A minibinder against the pyridoxal 5'-phosphate synthase subunit PdxT

The starting design is a helical, 71-residue minibinder that lays its third helix across the target, PdxT. The structures and outcomes described here are all computed predictions, untested by experiment.

Target: MAFGTGGGDAGGRGHGAGEDRPRVGVLALQGDVSEHLDYFRRAGAAVRPVRVPLDLEGLEGLVLPGGESTAIGRLMERAGLLAAVAERSRRGDLALFGTCAGLILLARQVEGGQPPRLGLLDLAVVRNGYGRQVDSFEADLEVPALGDAPVRALFIRAPVVESTGAGVEVLARFRGRPVLVRQGRCMASTFHPELGEDLRVARLFLSLLAA

Starting design: QDDDDDLDDDDDETRRRRIRRIILQAIRFGRRRGVSDRKTFRIALIKLRSDDDLNVNEEEVERIFRELIRR

In silico complex, binder last:
């Protein structure tokens, strides 16, 4: 006969502070994978590439890098990663961060083509929304959540967020458009933080894992 | 549109020309902004990887980048 409750769920203590690094995967199917692995490692995460659902075991976060969003979405679908990531996210045990194409993969609505994607952020996005003539640029962003120093953001063929749902927190804007957003344990940027030296964006994502 | 109705070699030449153009755009951007050659290469690679039609590999891009950055 089993009773209805488990006993002994007192919070465990590990040895020594600082030995538990957050475990973060980087989707390694296409795109700027190595840059994201390095960026999050420098920010203090234990990182590894993710190519199949088994690679998700033990991870607390998954980073979706920039690249070609349709190619990445199709590769995720073929590998079974769309279903596996969505399930872990629904359970609340996997946080997500998408940069550039990774933001597109998280967006609920994408203007034009509808690639296979996670769709977990209440965003409507336009691919390469700055147009061909403004292919890449830098801008200093005010990001109050990260303190007084601006974030120097690099935009490369970046999507534009046209609208956000009520549950989306906009952390930064450029020319009135959201460029860094958070909803629950999902975070996304239209720019590439991984190419810079400023680790604050990565650390913000890592803080979602501790919450 | 292609205005050439020649063989597949012309399609390969168009692809190579487009790859070189994108790499040169990245090099010009990097020089204007004082960005290191290493970061400029990563920007070029990101631009090319986001293009659905080119299907580049990093080794190919690095070879062309090294040729063009010397100019």
């Amino acid at each position: 006969m089993a009773f209805g409750t488990g006993g002994g769920d007192a919070g465990g203590r590990g040895h020594g502070a600082g030995e538990d690094r957050p475990r973060v995967g980087v989707l390694a199917l296409q795109g700027d994978v190595s840059e994201h692995l390095d960026y999050f490692r420098r920010a203090g995460a234990a990182v590894r590439p993710v190519r199949v659902p088994l690679d998700l075991e033990g991870l607390e976060g998954l980073v979706l890098p920039g690249g070609e969003s349709t190619a990445i979405g199709r590769l995720m679908e073929r590998a079974g990663l769309l279903a596996a990531v969505a399930e872990r996210s629904r359970r609340g045990d996997l946080a997500l961060f998408g940069t550039c194409a990774g933001l597109i993969l998280l967006a609920r609505q994408v203007e034009g083509g509808q690639p296979p994607r996670l769709g977990l952020l209440d965003l409507a996005v336009v691919r390469n929304g700055y147009g061909r003539q403004v292919d890449s640029f830098e801008a200093d962003l005010e990001v109050p959540a990260l303190g007084d120093a601006p974030v120097r953001a690099l935009f490369i063929r970046a999507p534009v967020v046209e609208s956000t749902g009520a549950g989306v927190e906009v952390l930064a804007r450029f020319r009135g458009r959201p460029v860094l957003v958070r909803q629950g344990r999902c975070m996304a940027s239209t720019f590439h933080p991984e190419l810079g030296e400023d680790l604050r964006v990565a650390r913000l994502f890592l803080s979602l894992l501790a919450a | 549109q292609d205005d050439d109705d020649d063989l597949d070699d012309d399609d390969d030449e168009t692809r190579r020309r487009r790859i070189r153009r994108i790499i040169l755009q990245a090099i010009r951007f990097g020089r204007r902004r004082g960005v290191s050659d290493r970061k400029t290469f990563r920007i070029a690679l990101i631009k090319l990887r986001s293009d659905d039609d080119l299907n580049v590999n990093e080794e190919e891009v690095e070879r062309i980048f090294r040729e063009l950055i010397r100019r």

The binder's Phe29, Ile43 and Ile46 pack on a surface that includes the target's Phe137, Leu154, Ile156 and Leu195. Around it, binder Arg42, Lys47 and Asp51 form salt bridges with target Glu35, Asp135 and Arg157, respectively, while binder Arg49 hydrogen-bonds to target Gln30 and Gly31. Each design makes substitutions in the best binder so far, the incumbent.

The first design changes Ile43 to Gly and Lys47 to Asp, and predicted binding is greatly weakened. No reliable pose emerges. Glycine gives up the packing on the target's Leu154 and Ile156, and aspartate puts negative charge where lysine paired with target Asp135. Either could be responsible.

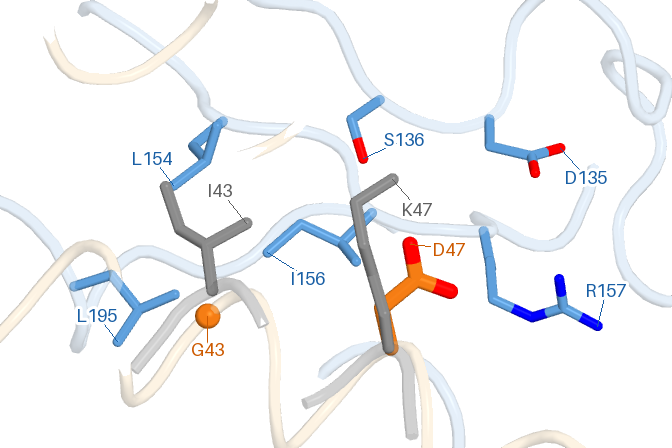
Lys47 to Asp and Ile43 to Gly near target Asp135, Leu154 and Ile156, with old side chains gray, new ones orange and target residues blue. Here and below, any dashes link polar atoms that lie close in one sampled model; the text goes by what most predictions agree on, which may be fewer bonds.

Following Ile46 to Pro and Lys47 to Glu, the target is predicted to be bound far worse than by the incumbent. The placement is again uncertain. Proline probably disrupts the helix where Ile46 met the target's Asp32, Ile156, His192 and Leu195, and glutamate may repel target Asp135.

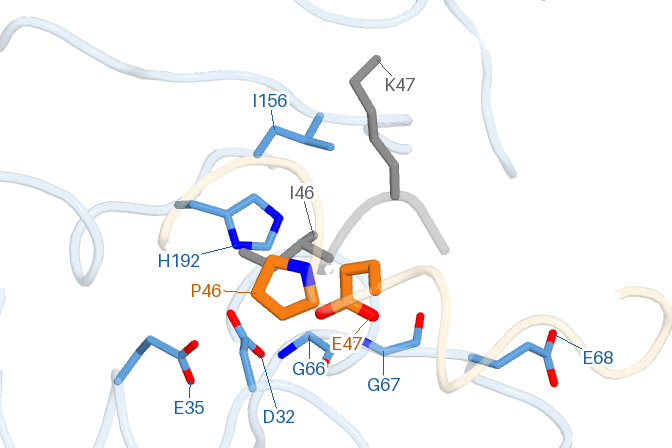
Lys47 to Glu and Ile46 to Pro, laid onto the earlier pose near target Asp32, Ile156 and His192.

Between the incumbent and a design with Phe29 to Met and Arg49 to Gln, the better predicted binder is the incumbent. The variant has no dependable pose. It lacks both the ring that lay on the target's Ser136, Phe137 and Leu154 and the arginine beside target Gly31.

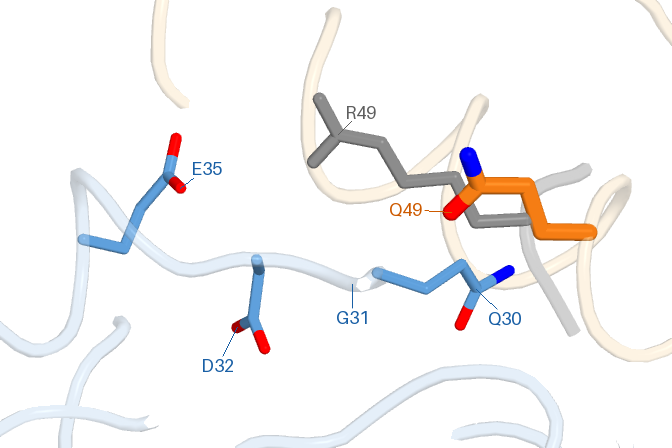
Arg49 to Gln beside target Gln30, Gly31, Asp32 and Glu35.

With Ile43 to Lys and Arg49 to Tyr, modelled binding falls sharply. The binder finds no settled position. A charge now faces the target's Leu154 and Ile156, and a rigid ring replaces the flexible arginine at target Gly31; this design cannot separate the effects.

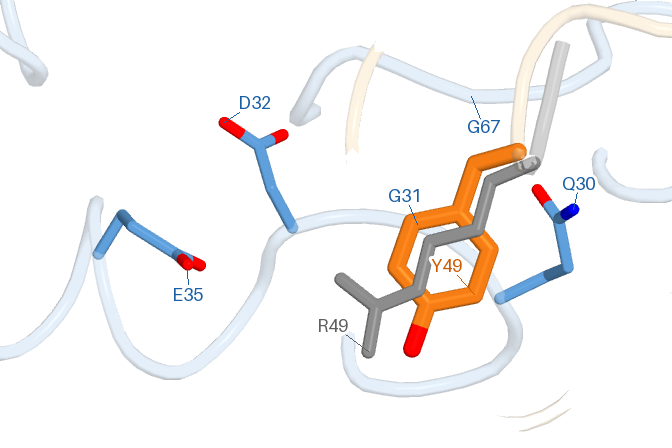
Arg49 to Tyr near target Gln30, Gly31 and Asp32.

After Ser50 to Val, the target is expected to be bound less well. Serine only grazed the target's Gly67, Glu68 and Arg157, yet valine leaves the pose uncertain. A branched, nonpolar side chain may fit this polar spot badly.

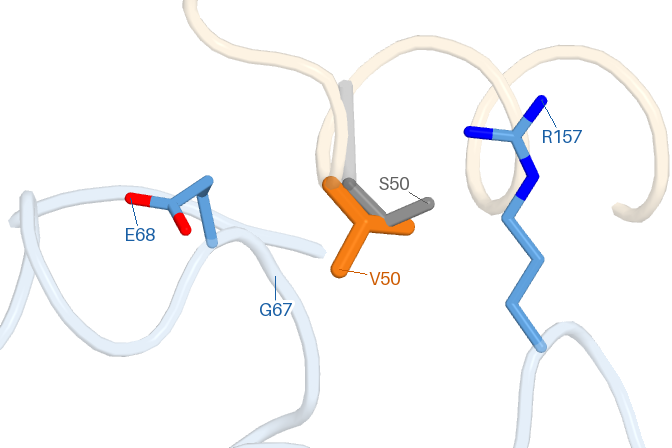
Ser50 to Val, laid onto the earlier pose by target Gly67, Glu68 and Arg157.

Ile43 to Lys alone and the incumbent are predicted to bind about equally. Lysine leaves the target's Ile156 but still packs on Leu154 and adds a salt bridge to Glu138, perhaps offsetting contacts lost by the binder's Phe29 and Lys47. The incumbent stays, and Tyr49 becomes the likelier culprit in the earlier pair.

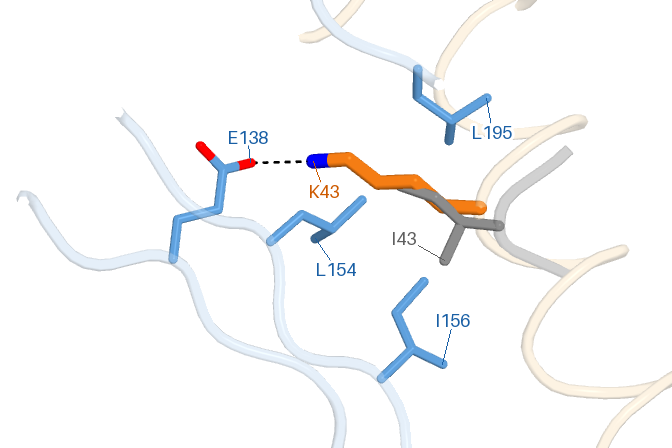
Ile43 to Lys among target Glu138, Leu154 and Ile156.

Arg42 to Lys improves predicted binding. Lysine keeps the salt bridge and packing with the target's Glu35 and also packs on Leu195, so its slimmer chain seems to suit this boundary between acidic and hydrophobic surface. This design becomes the incumbent, and in it the binder's Arg49 forms salt bridges with target Asp32 and Glu35.

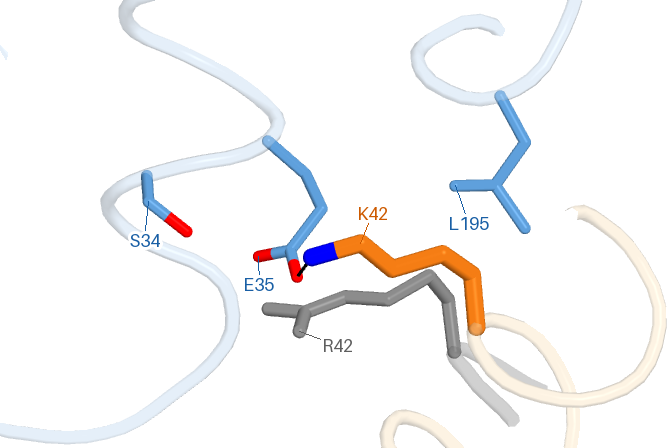
Arg42 to Lys beside target Ser34, Glu35 and Leu195.

Following Ile43 to Val and Ser50 to Ile, the target is predicted to be bound much less well. Valine touches the target's Ile156 but no longer reaches Leu154. Ile50 gains packing on target Ile156 and Arg157, and binder Lys39 pairs with target Glu138, but the added contacts evidently do not compensate.

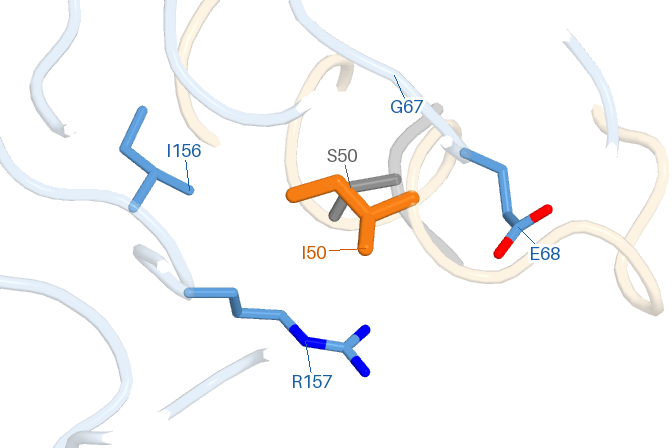
Ser50 to Ile near target Glu68, Ile156 and Arg157.

Set against a design with Ile43 to Val and Arg49 to Gln, the incumbent is by far the better predicted binder. Valine again falls short of the target's Leu154. Glutamine keeps the backbone hydrogen bond to target Gln30 but, being neutral, loses the salt bridges to Asp32 and Glu35.

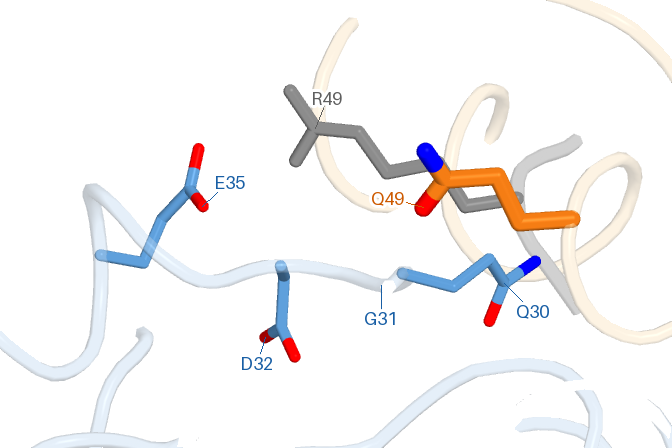
Arg49 to Gln facing target Gln30, Asp32 and Glu35.

Gln25 to Trp with Phe29 to Met greatly weakens modelled binding. Tryptophan packs on the target's Ser136, where glutamine only brushed Asp135. Methionine, however, holds none of the contacts that phenylalanine made with target Ser136, Phe137, Glu138 and Leu154, suggesting that this surface prefers a flat ring.

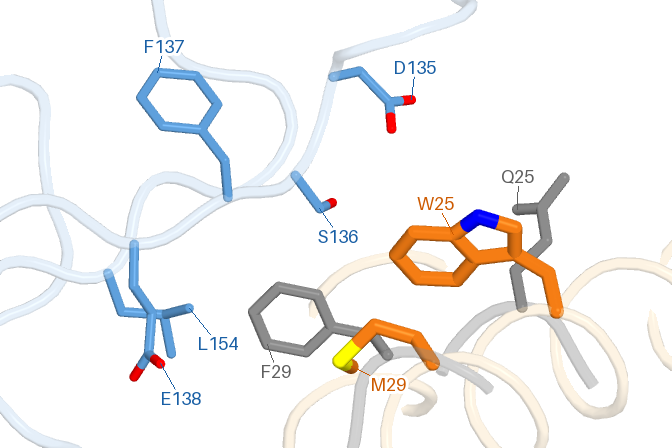
Phe29 to Met and Gln25 to Trp along target Ser136, Phe137 and Leu154.

After Asp51 to Arg and Ile64 to Leu, the target is predicted to be bound better, and both substitutions are carried forward. The contacts at these positions do not explain the gain. A salt bridge with the target's Arg157 gives way to neighbouring like charges, and binder residue 64 has no persistent target contact before or after.

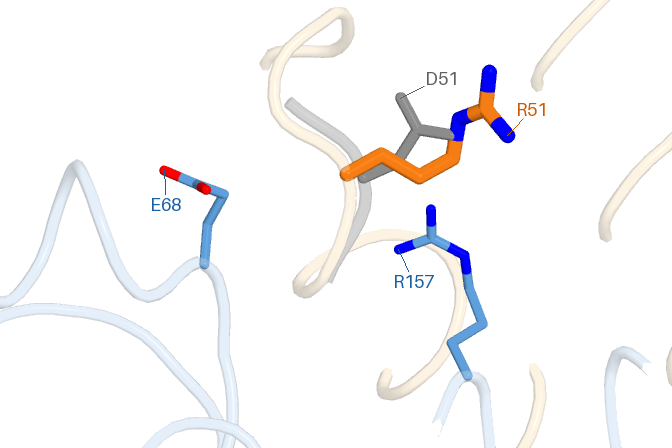
Asp51 to Arg near target Glu68 and Arg157.

Of the incumbent and a design with Gln25 to Ala and Ile43 to Val, the predictions favor the incumbent. Alanine loses only a glancing contact with the target's Asp135. Valine once more misses target Leu154, and the binder's Arg49 loses a backbone hydrogen bond that the incumbent makes with target Glu68.

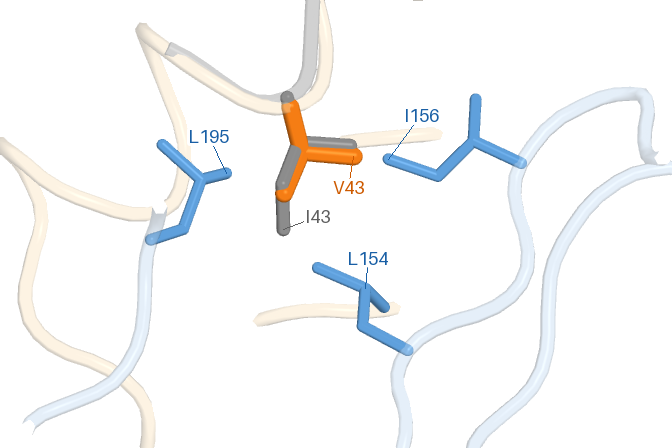
Ile43 to Val beside target Leu154, Ile156 and Leu195.

Changing Lys42 to Ser and Arg49 to Phe leaves predicted binding far weaker. No trustworthy pose remains. The pair removes the positive charges that met the target's Asp32 and Glu35, which plausibly anchored the helix.

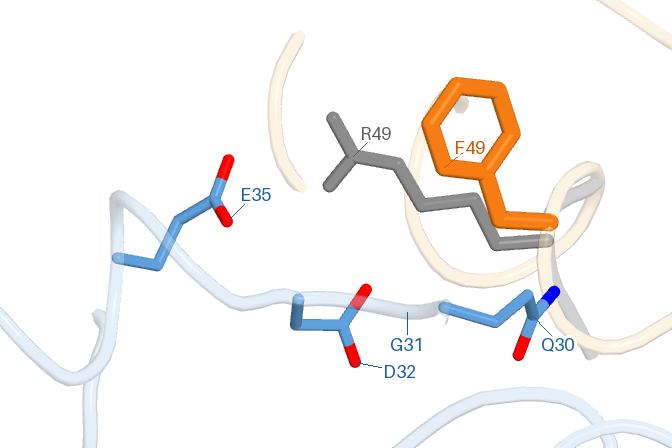
Arg49 to Phe, laid onto the earlier pose near target Gly31, Asp32 and Glu35.

Following Val35 to Tyr and Ile46 to Ala, the target is expected to be bound better, making this the new incumbent. From a binder loop where valine made no lasting contact, tyrosine hydrogen-bonds to the target's Glu138. Alanine keeps target Ile156 while giving up Asp32, His192 and Leu195. Isoleucine's bulk thus appears dispensable here, although neither substitution can be credited alone.

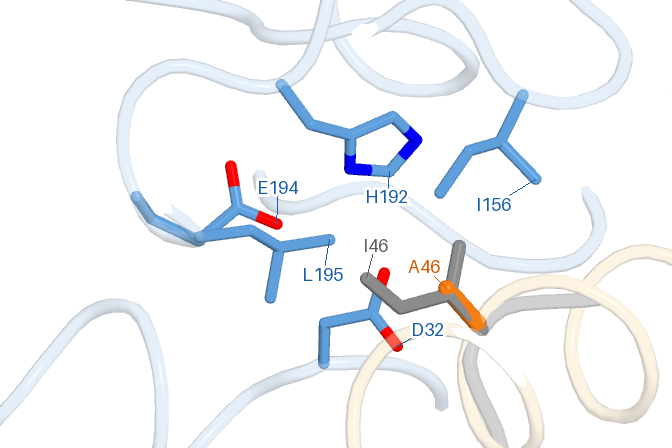
Ile46 to Ala near target Asp32, Ile156, His192 and Leu195.

Between the incumbent and a design with Phe29 to Gln and Arg49 to Gly, the incumbent is the stronger modelled binder. The variant adopts a different pose. Gln29 does not retain the ring's packing, and Gly49, with no side chain to hold the target's Asp32 and Glu35, ends up grazing target Ser136 and Phe137.

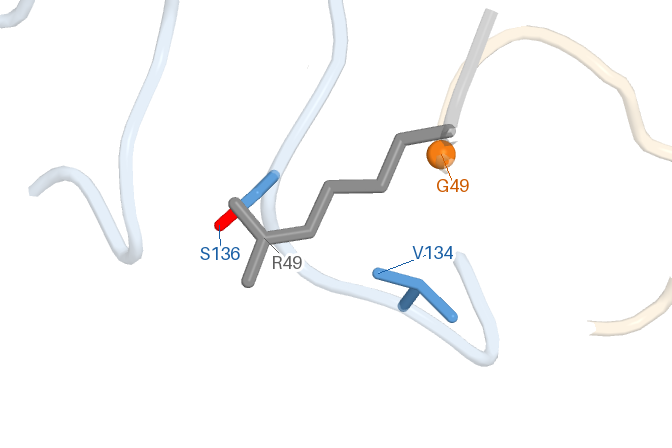
Arg49 to Gly near target Val134 and Ser136, with the old binder laid onto the new pose.

Arg33 to Lys with Arg38 to Lys leaves predicted binding essentially unchanged, and the incumbent stays. Both keep their charge and lie outside the main interface: binder residue 33 skims the target's Glu138 either way, and residue 38 makes no regular contact.

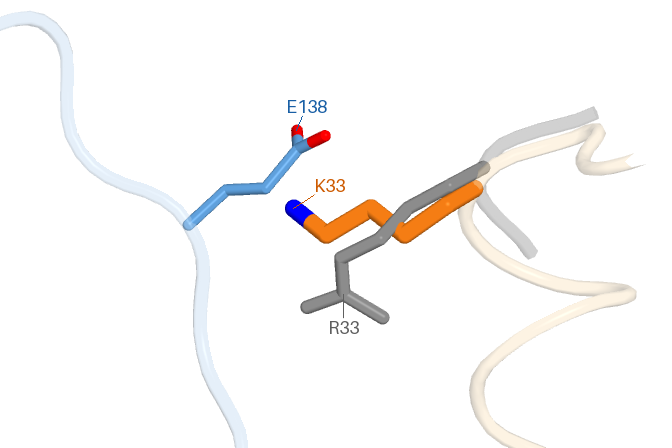
Arg33 to Lys near target Glu138.

After Arg49 to Met and Asp52 to Leu, the target is predicted to be bound worse. Leucine removes a like-charge approach to the target's Glu68 while still packing on it. Methionine preserves the backbone hydrogen bonds but cannot form salt bridges with target Asp32 and Glu35, probably the greater cost. Binder Ala46 also slips off target Ile156.

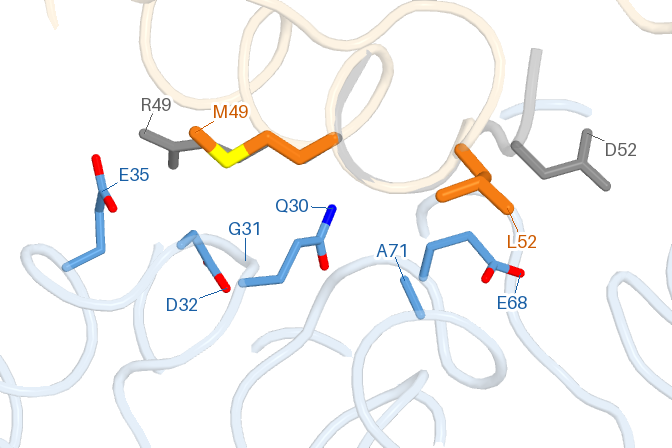
Arg49 to Met and Asp52 to Leu near target Asp32, Glu35 and Glu68.

Compared with a design carrying Lys39 to Arg and Arg49 to Val, the incumbent is much the better predicted binder. Arg39 gains a hydrogen bond to the backbone of the target's Leu195, which lysine only brushed. Valine keeps the backbone bonds but forfeits the salt bridges to target Asp32 and Glu35, and binder Ala46 again leaves target Ile156.

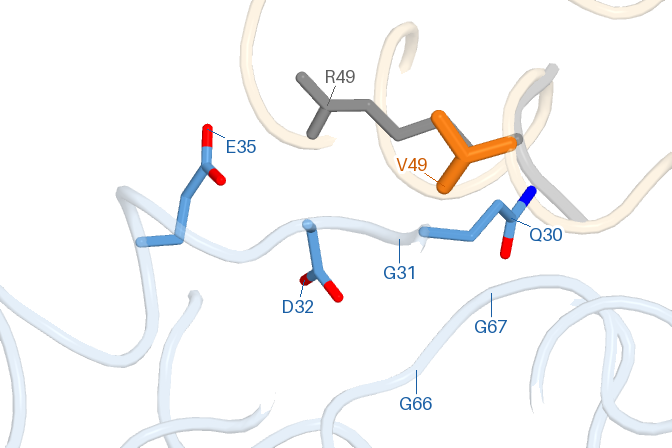
Arg49 to Val beside target Gly31, Asp32 and Glu35.

The best design overall therefore carries Val35 to Tyr, Arg42 to Lys, Ile46 to Ala, Asp51 to Arg and Ile64 to Leu. It is predicted to bind far better than the starting design, with a confidently modelled interface.

Final design: QDDDDDLDDDDDETRRRRIRRIILQAIRFGRRRGYSDRKTFKIALAKLRSRDDLNVNEEEVERLFRELIRR

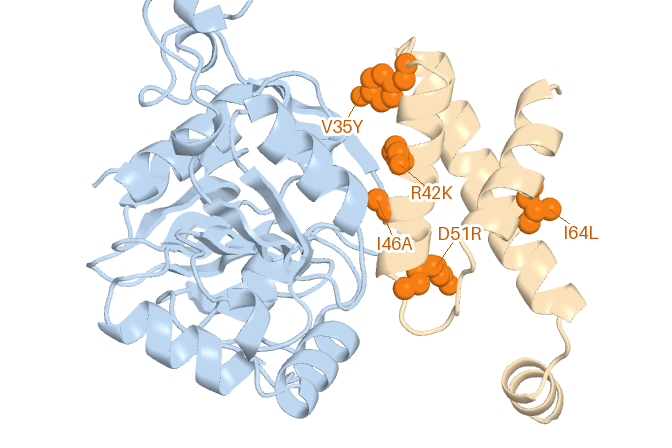
The final complex, with the target pale blue, the binder pale orange and side chains that differ from the start as orange spheres.

For this target, the predictions favor positive charge facing its acidic residues: binder Arg49 at Asp32 and Glu35, Lys42 at Glu35, and Lys47 at Asp135. Every design that replaces Arg49 or makes position 47 acidic fares worse, though always with a second substitution. On the target's strands, the predictions favor an aromatic ring at binder position 29 and a side chain at 43 long enough to reach target Leu154, either isoleucine or lysine. Binder position 50 does best as a small, polar serine, which finally hydrogen-bonds to target Arg157. Ala46 with Tyr35, and Arg51 with Leu64, are supported only as pairs. The changes to avoid are loss of charge at 49, loss of the ring at 29, glycine or valine at 43, proline at 46, acids at 47 and branched hydrophobic residues at 50.